The starting design is a nanobody that sits against a largely helical patch of its target, a putative bacterial toxin-antitoxin system toxin component of the PIN family. Every structure and binding outcome described here comes from a predictive model, and none has been measured.

Target sequence: MPTLRRVVFDTNVLISAYLWPGMPRTALDMTRSGRIILVSAQPAIEEFVRVLGYRKFGLSPQEIAPLVDDLMSLSTIVHPRHTVDVVTRDPTDNLFLEIALQGKCSMLVSGDRHLLDLRRYRRTRILTPAAFVRSFSPHYS

Starting nanobody sequence: QVQLVESGGGLVQAGGSLRLSCAASGFSEDLLIVAWYRQAPGKEREWVAAILVQPGTTKYADSVKGRFTISRDNAKNTVYLQMNSLKPEDTAVYYCYVFTGVHYWGQGTQVTVSA

A model of the two together, with the target as the first chain:
């Protein structure tokens, strides 16, 4: 049987998926259905918590913890080795490329222009949430 | 073995101050959130103050903002709650809470604020 695809989502895709309807949420729901394997790492979880804590989101710790709990329960955790330095002076973008490498991910889902401009890193395609969802949709017109 | 041990509770008059401590030990995981919750008799447990450990962002419930201060001593693995201008409505059992992906609770310490 074919193995499930292994995918990493960047922080902004995860934030958008948890906070609003849209293509990021649709992409995340595919991990809940067991159609893909979501890969993450401790530094990415810490980044997710940090960004959820931004004042503009107005979230209490009681609201943040369940979102983090859900993300951790959905995710296979890998341990980045800090070997990637492809996006100059952007440790967060390099983190997600490292997670993709260590997790043997076929796809990295991002809205970040620096990551998207790469189109691919090693065996990992870099896609928007919309393009990612389309890659699983039937072709009808 | 993870342990959270609260101390510093007691009886105080309205307008007074108390400092709660929570000694945290036995964690091998990275801490994501540290917090204080409280529960008054007949009420649901509610959060009071928290630290998002990376980078150390503090958050407060509206009812305690400006009166309570959460802090953490990383060297001693201790979380504090400085409670000033205490009101009878602050009377509750106060619980230390740590989140690592697993939820850890202390056993609580009683704070009683008399009129």

Residues are numbered sequentially along each chain, without an antibody numbering scheme, and all edits are to the binder. In CDR1, D30 lies against target Q42 and near the like charge of target E46, while L32 meets target I45 and I33 meets target A65. Framework W47 rests on target S60 and P61.

In CDR2, A50 also touches target P61, L52 covers target V49 and I64, Q54 meets target E46, and P55 meets target R50. Binder K59 lies against target G53 and P61 and hydrogen bonds to the backbone of target G53 and L59. From CDR3, F99 spans target A65, V68 and D69.

What happens when CDR3 takes two edits, F to V at position 99 and H to K at position 103?

Result: Predicted binding is much weaker, and the starting design is kept. F99 covers target A65, V68 and D69, whereas H103 only grazes target A65 and D69. Lysine could in principle pair with the aspartate, but valine offers far less packing surface than phenylalanine. The model cannot place this variant reliably, so neither edit can be singled out.

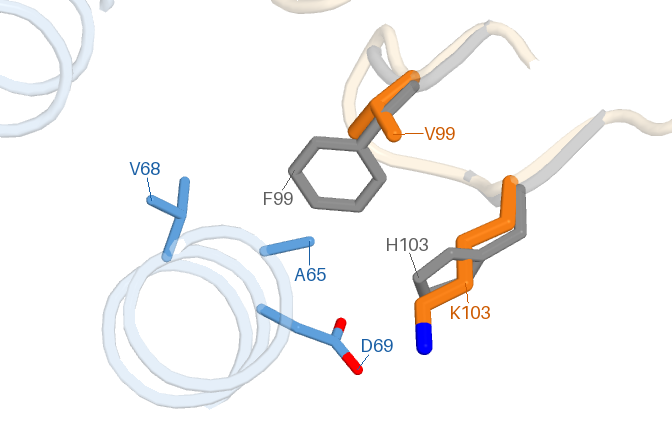
F to V at 99 and H to K at 103, overlaid on the earlier pose near target A65, V68 and D69, with old side chains gray, new ones orange and target residues blue. Here and below, any dashes link polar atoms that lie close in one sampled model; the description keeps to bonds found in a majority of the models.

How does the design respond to L to S at position 32 in CDR1 and L to N at position 52 in CDR2?

Result: The variant is far less likely to bind, by the model, and is dropped. The two leucines cover target I45, V49 and I64, all hydrophobic. No dependable pose emerges, plausibly because small polar side chains make poor partners for that surface.

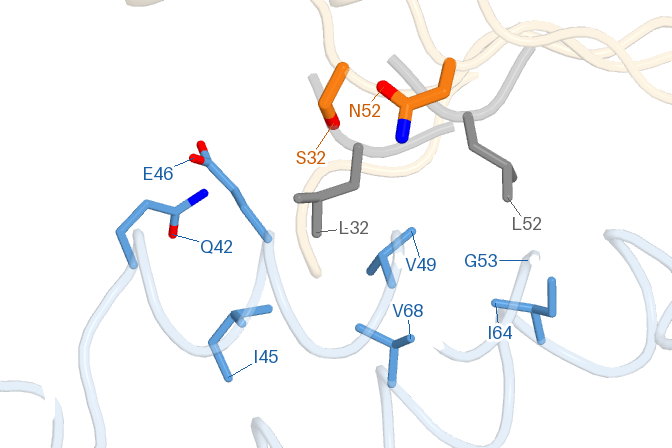
L to S at 32 and L to N at 52, overlaid on the earlier pose near target I45, V49 and I64.

What follows from D to P at position 30 and I to M at position 33, both in CDR1?

Result: Predicted affinity is higher, and this becomes the best design so far. Proline keeps the contact with target Q42 and removes a negative charge from beside target E46. At position 33, methionine trades isoleucine's contact with target A65 for target P61 and I64. Relief of charge repulsion is a reasonable explanation, but the new packing could also contribute.

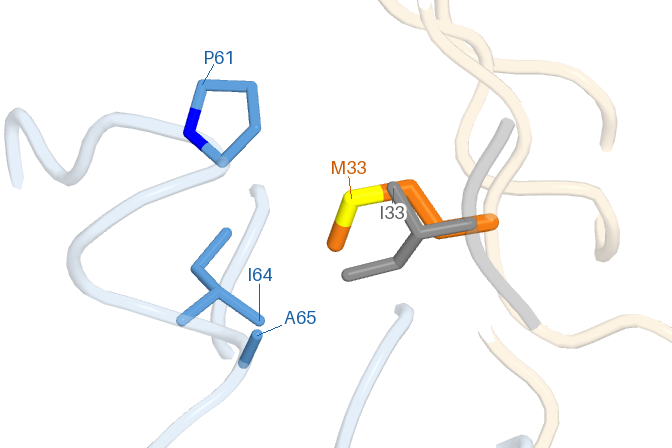
I to M at 33, with target P61, I64 and A65.

With P30 and M33 in place, what is the effect of A to I at position 50 in CDR2?

Result: This edit is computed to be strongly unfavorable and is not kept. Alanine sits directly against target P61, and with isoleucine the model finds no convincing arrangement. The likely reason is space: a branched side chain may not fit where a methyl group already reaches the target.

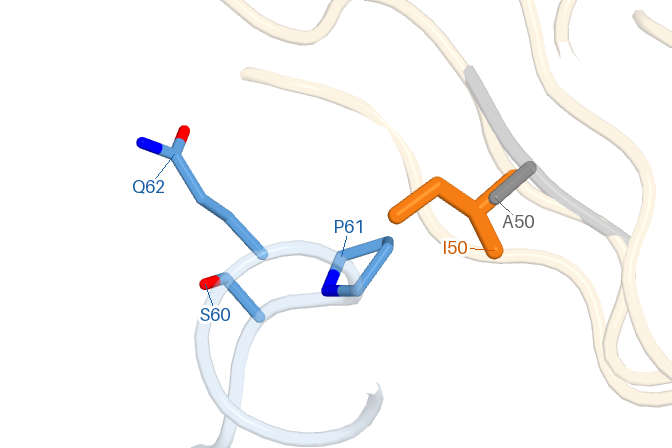
A to I at 50, overlaid on the earlier pose near target S60, P61 and Q62.

How does CDR2 fare with L to I at position 52 and P to R at position 55?

Result: Predicted binding weakens sharply, so the best design so far stands. L52 touches target V49 and P55 touches target R50, but the variant's placement is uncertain. Isoleucine branches closer to the backbone than leucine, while arginine frees a bend fixed by proline and brings positive charge toward R50. Either change could be costly.

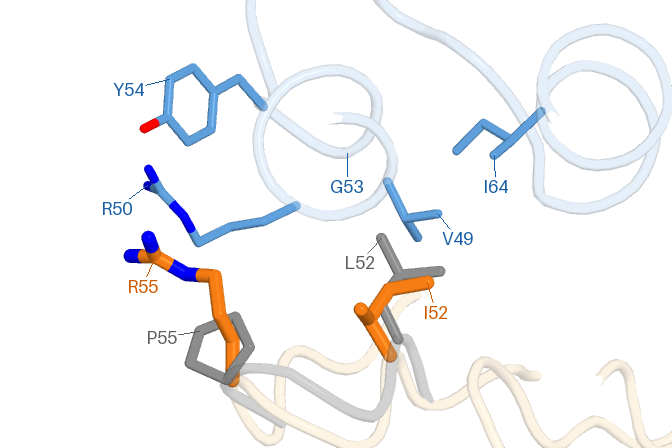
L to I at 52 and P to R at 55, overlaid on the earlier pose near target V49, R50 and I64.

What about L to W at position 52 together with F to R at position 99?

Result: Predicted affinity is much lower, and both edits are discarded. With no trustworthy pose, only the old contacts offer clues. Tryptophan may be too bulky for leucine's place by target V49. Arginine might complement target D69, but it puts a charge where phenylalanine also covers nonpolar target A65 and V68.

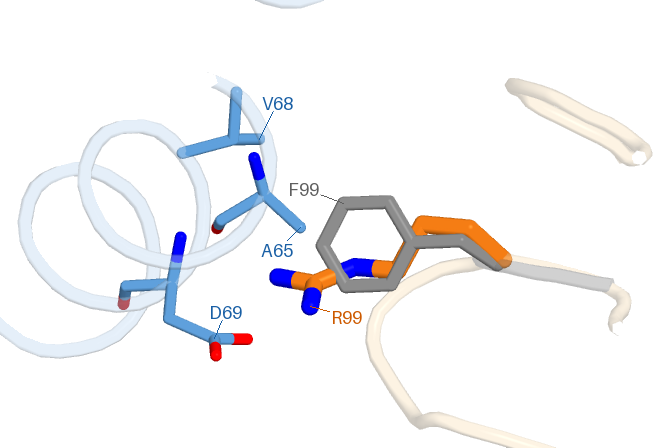
F to R at 99, overlaid on the earlier pose near target A65, V68 and D69.

What does M to L at position 33 do by itself?

Result: Predicted binding is weaker, and methionine stays. M33 touches target P61 and I64, whereas leucine keeps only P61. Elsewhere, binder L52 picks up target I64 and binder K59 stops packing against target P61. Both side chains at position 33 are hydrophobic, so the difference probably comes from shape.

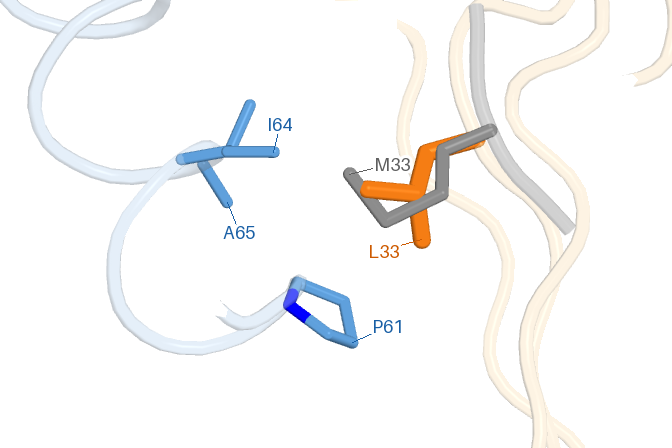
M to L at 33, with target P61, I64 and A65.

What comes of L to F at position 52 with G to H at position 101 in CDR3?

Result: The pair is computed to be highly unfavorable and is set aside. L52 lies against target V49, and G101 just brushes target D69 and M72. Both edits add rings, and the model no longer settles on a binding mode. Crowding at either site is possible, as is a cost from losing glycine's backbone freedom.

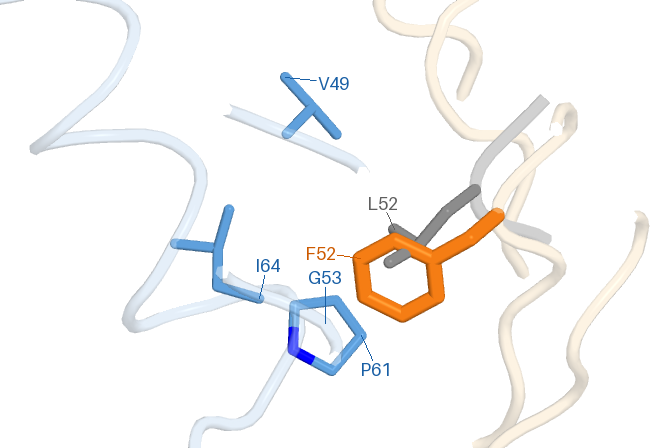
L to F at 52, with target V49, G53, P61 and I64.

How do L to R at position 52 and F to I at position 99 affect the design?

Result: By the model, binding becomes much less likely, and neither edit is retained. Arginine brings charge to leucine's hydrophobic contact with target V49, and isoleucine has less reach than the ring spanning target A65, V68 and D69. These explanations are tentative because the variant cannot be positioned with confidence.

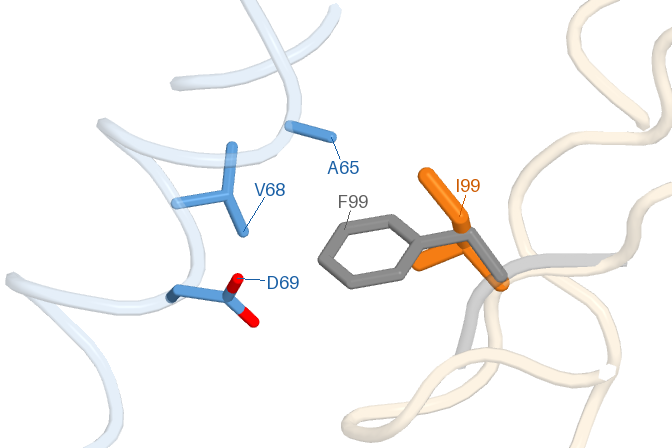
F to I at 99, overlaid on the earlier pose near target A65, V68 and D69.

What happens with P to R at position 55 and K to F at position 59, both in CDR2?

Result: Predicted affinity falls steeply, leaving the best design so far unchanged. Binder K59 hydrogen bonds to the backbone of target G53 and L59, which a phenylalanine side chain cannot do. Arginine also replaces the proline beside target R50, risking repulsion. No reliable complex is obtained, and the two effects cannot be separated.

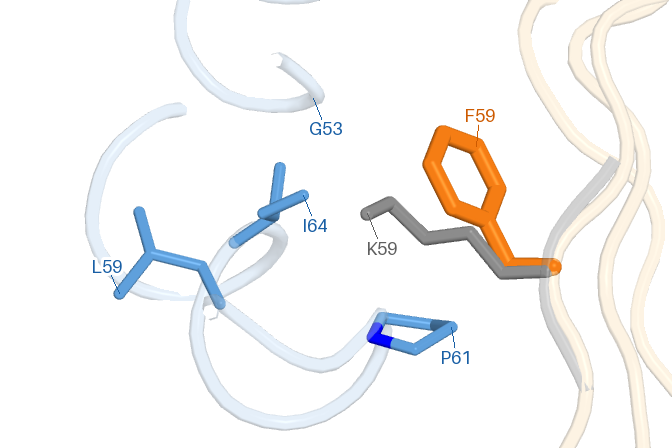
K to F at 59, overlaid on the earlier pose near target G53, L59, P61 and I64.

What is the outcome of M to I at position 33 with T to I at position 57 in CDR2?

Result: Predicted binding is stronger, making this the best design so far. Position 33 returns to its starting residue, giving up target P61, keeping I64 and regaining A65. T57 has no consistent target contact, but I57 lies against target R50, G53 and Y54. Isoleucine suits a tyrosine ring and the aliphatic stretch of an arginine, so this new patch may explain the gain, although neither edit is tested alone.

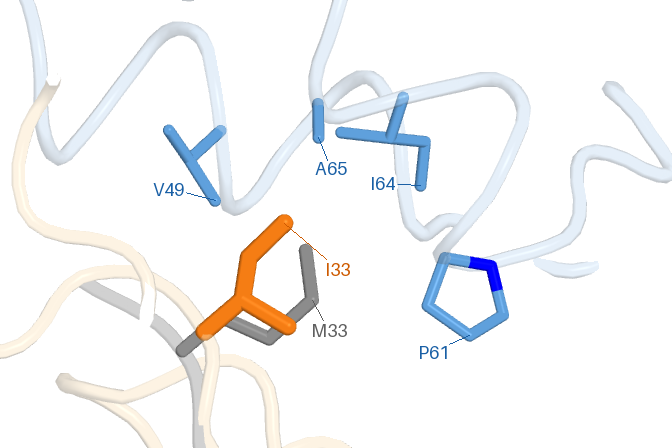
M to I at 33, with target P61, I64 and A65.

On this design, which carries P30, I33 and I57, what do I to H at position 57 and F to G at position 99 do?

Result: The variant is far less likely to bind, according to the model, and is not adopted. Histidine puts a polar ring in place of isoleucine's contact with target R50, G53 and Y54. Glycine removes the whole side chain from target A65, V68 and D69. Disturbing both patches could explain why no clear pose remains.

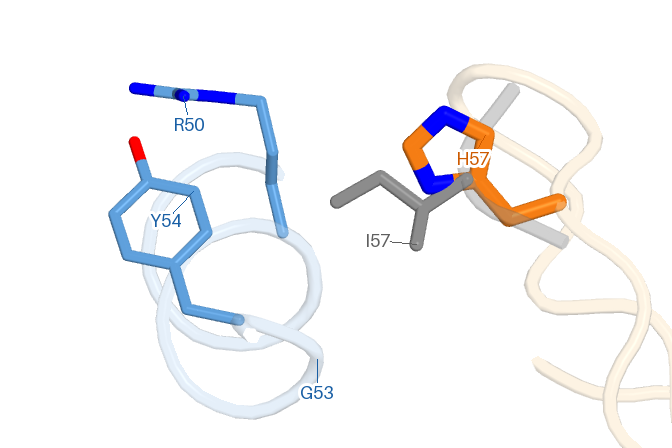
I to H at 57, with target R50, G53 and Y54.

What does F to L at position 99 do alone?

Result: Predicted affinity is lower, so phenylalanine remains. Leucine still covers target A65 and V68 but no longer reaches D69. Binder I57 also loses target R50 and Y54, suggesting that a shorter side chain in CDR3 can alter how the whole nanobody sits.

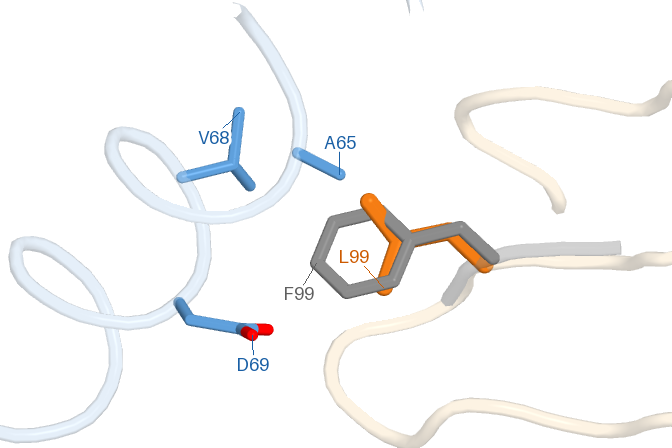
F to L at 99, with target A65, V68 and D69.

How does CDR1 respond to L to F at position 32 and I to V at position 33?

Result: Predicted binding is far weaker, and the edits are left behind. L32 here touches target I45, E46 and V49, and phenylalanine extends that to target Q42, V68 and M72. Meanwhile, valine loses isoleucine's hold on target I64 and A65 and only skims P61. The ring may prop the surfaces apart, or valine may be too short. Wider contact at one position does not guarantee a better interface.

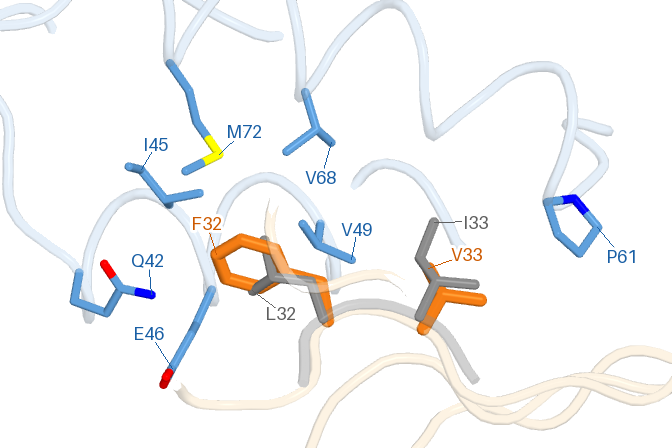
L to F at 32 and I to V at 33, with target I45, E46, V49, P61, V68 and M72.

What is the effect of F to M at position 99?

Result: The edit is computed to be favorable and joins the best design so far. Methionine covers target A65, V68 and D69 just as phenylalanine does, and binder H103 now packs against target D69 and hydrogen bonds to it. A long, flexible chain may keep the reach that leucine lacks while leaving histidine room to approach.

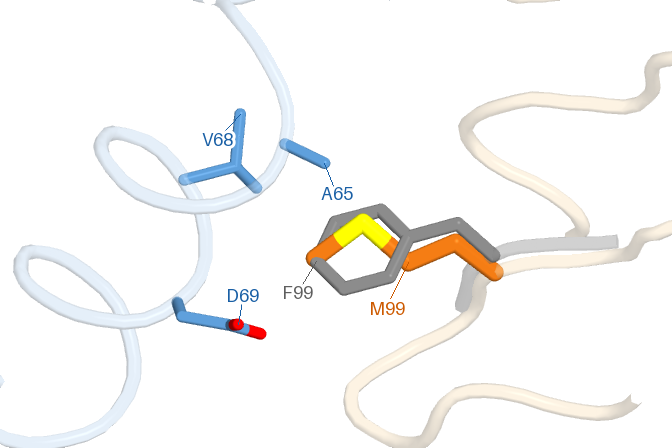
F to M at 99, with target A65, V68 and D69.

With M99 carried forward, what follows from P to F at position 30 and Y to F at position 97 in CDR3?

Result: Predicted affinity is about the same, and the best design so far is retained. The contact at position 30 moves from target Q42 to E46, and position 97 loses its faint touch on target A65. Binder L32 gains target V49, and binder K59 gains packing on target G53. These shifts may be minor or may offset each other.

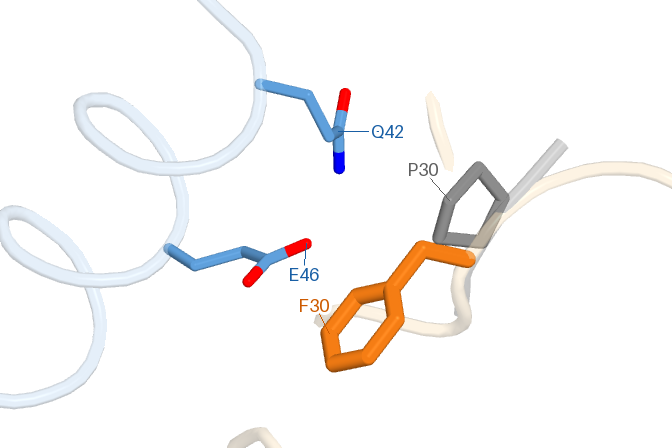
P to F at 30, with target Q42 and E46.

What happens with L to V at position 32?

Result: Predicted binding is much weaker, and leucine is kept. L32 reaches target I45 and M72, whereas valine touches V49 instead. CDR2 shifts too: L52, Q54 and P55 gain target V49, E46 and R50, respectively, while binder V53 loses target E46 and V49, and binder I57 loses target Y54. Valine seems too short to maintain the earlier fit.

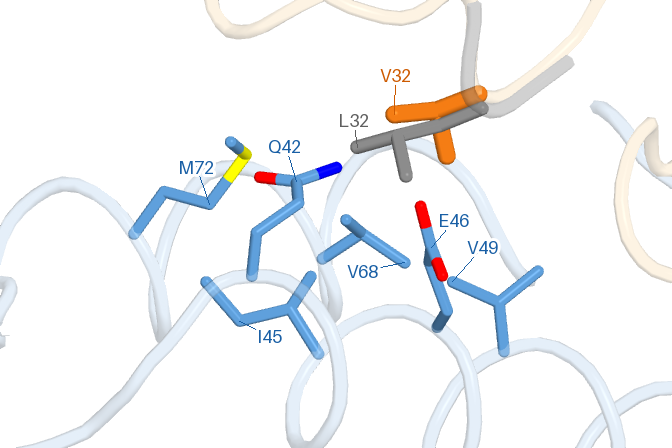
L to V at 32, with target I45, E46, V49 and M72.

What does L to T at position 52 do?

Result: This edit is computed to be strongly unfavorable and is not carried forward. L52 now makes only light contact with target V49, G53 and I64, yet threonine leaves the model without a credible pose. The contacts alone do not explain so large a loss. Leucine may help shape CDR2 or shield the hydrophobic surface beneath it.

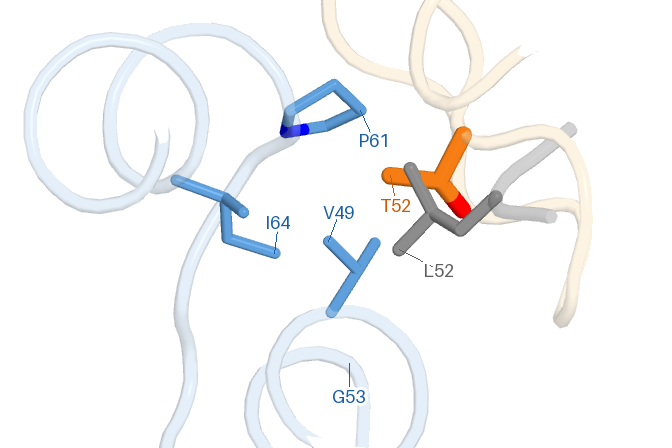
L to T at 52, with target V49, G53, P61 and I64.

The best design overall carries D to P at position 30, T to I at position 57 and F to M at position 99. Its predicted binding is much stronger than that of the starting design, and its interface is modelled with confidence.

Final nanobody sequence: QVQLVESGGGLVQAGGSLRLSCAASGFSEPLLIVAWYRQAPGKEREWVAAILVQPGITKYADSVKGRFTISRDNAKNTVYLQMNSLKPEDTAVYYCYVMTGVHYWGQGTQVTVSA

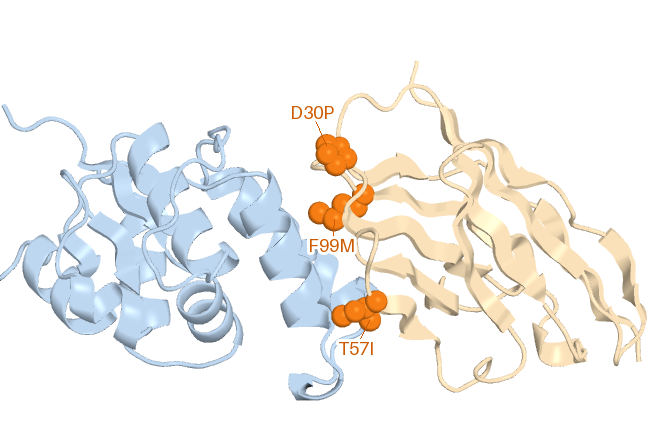
The whole final complex, with the target pale blue, the binder pale orange and side chains that differ from the start as orange spheres.

For this target, the predictions favor hydrophobic side chains of closely matched size. Binder position 32 does best with leucine against target I45 and M72, position 33 with isoleucine by target A65, and position 99 with methionine across target A65, V68 and D69. Around target P61, they favor a small A50 alongside binder W47. Binder V53 lies over target E46, V49 and R50, and I57 extends the packing to target G53 and Y54. Leucine is preferred at position 52, where every variant with a replacement has much weaker predicted binding.

The favored polar contacts are binder K59 to the backbone of target G53 and L59, and binder H103 to target D69. An uncharged residue appears to suit position 30, near target E46. The predictions argue against bulk at position 50, valine at 32, threonine at 52 and leucine at 33 or 99. On the less certain evidence of paired edits, they also discourage arginine at 55 beside target R50, removal of lysine at 59, and charged or small polar residues over the target's hydrophobic surface.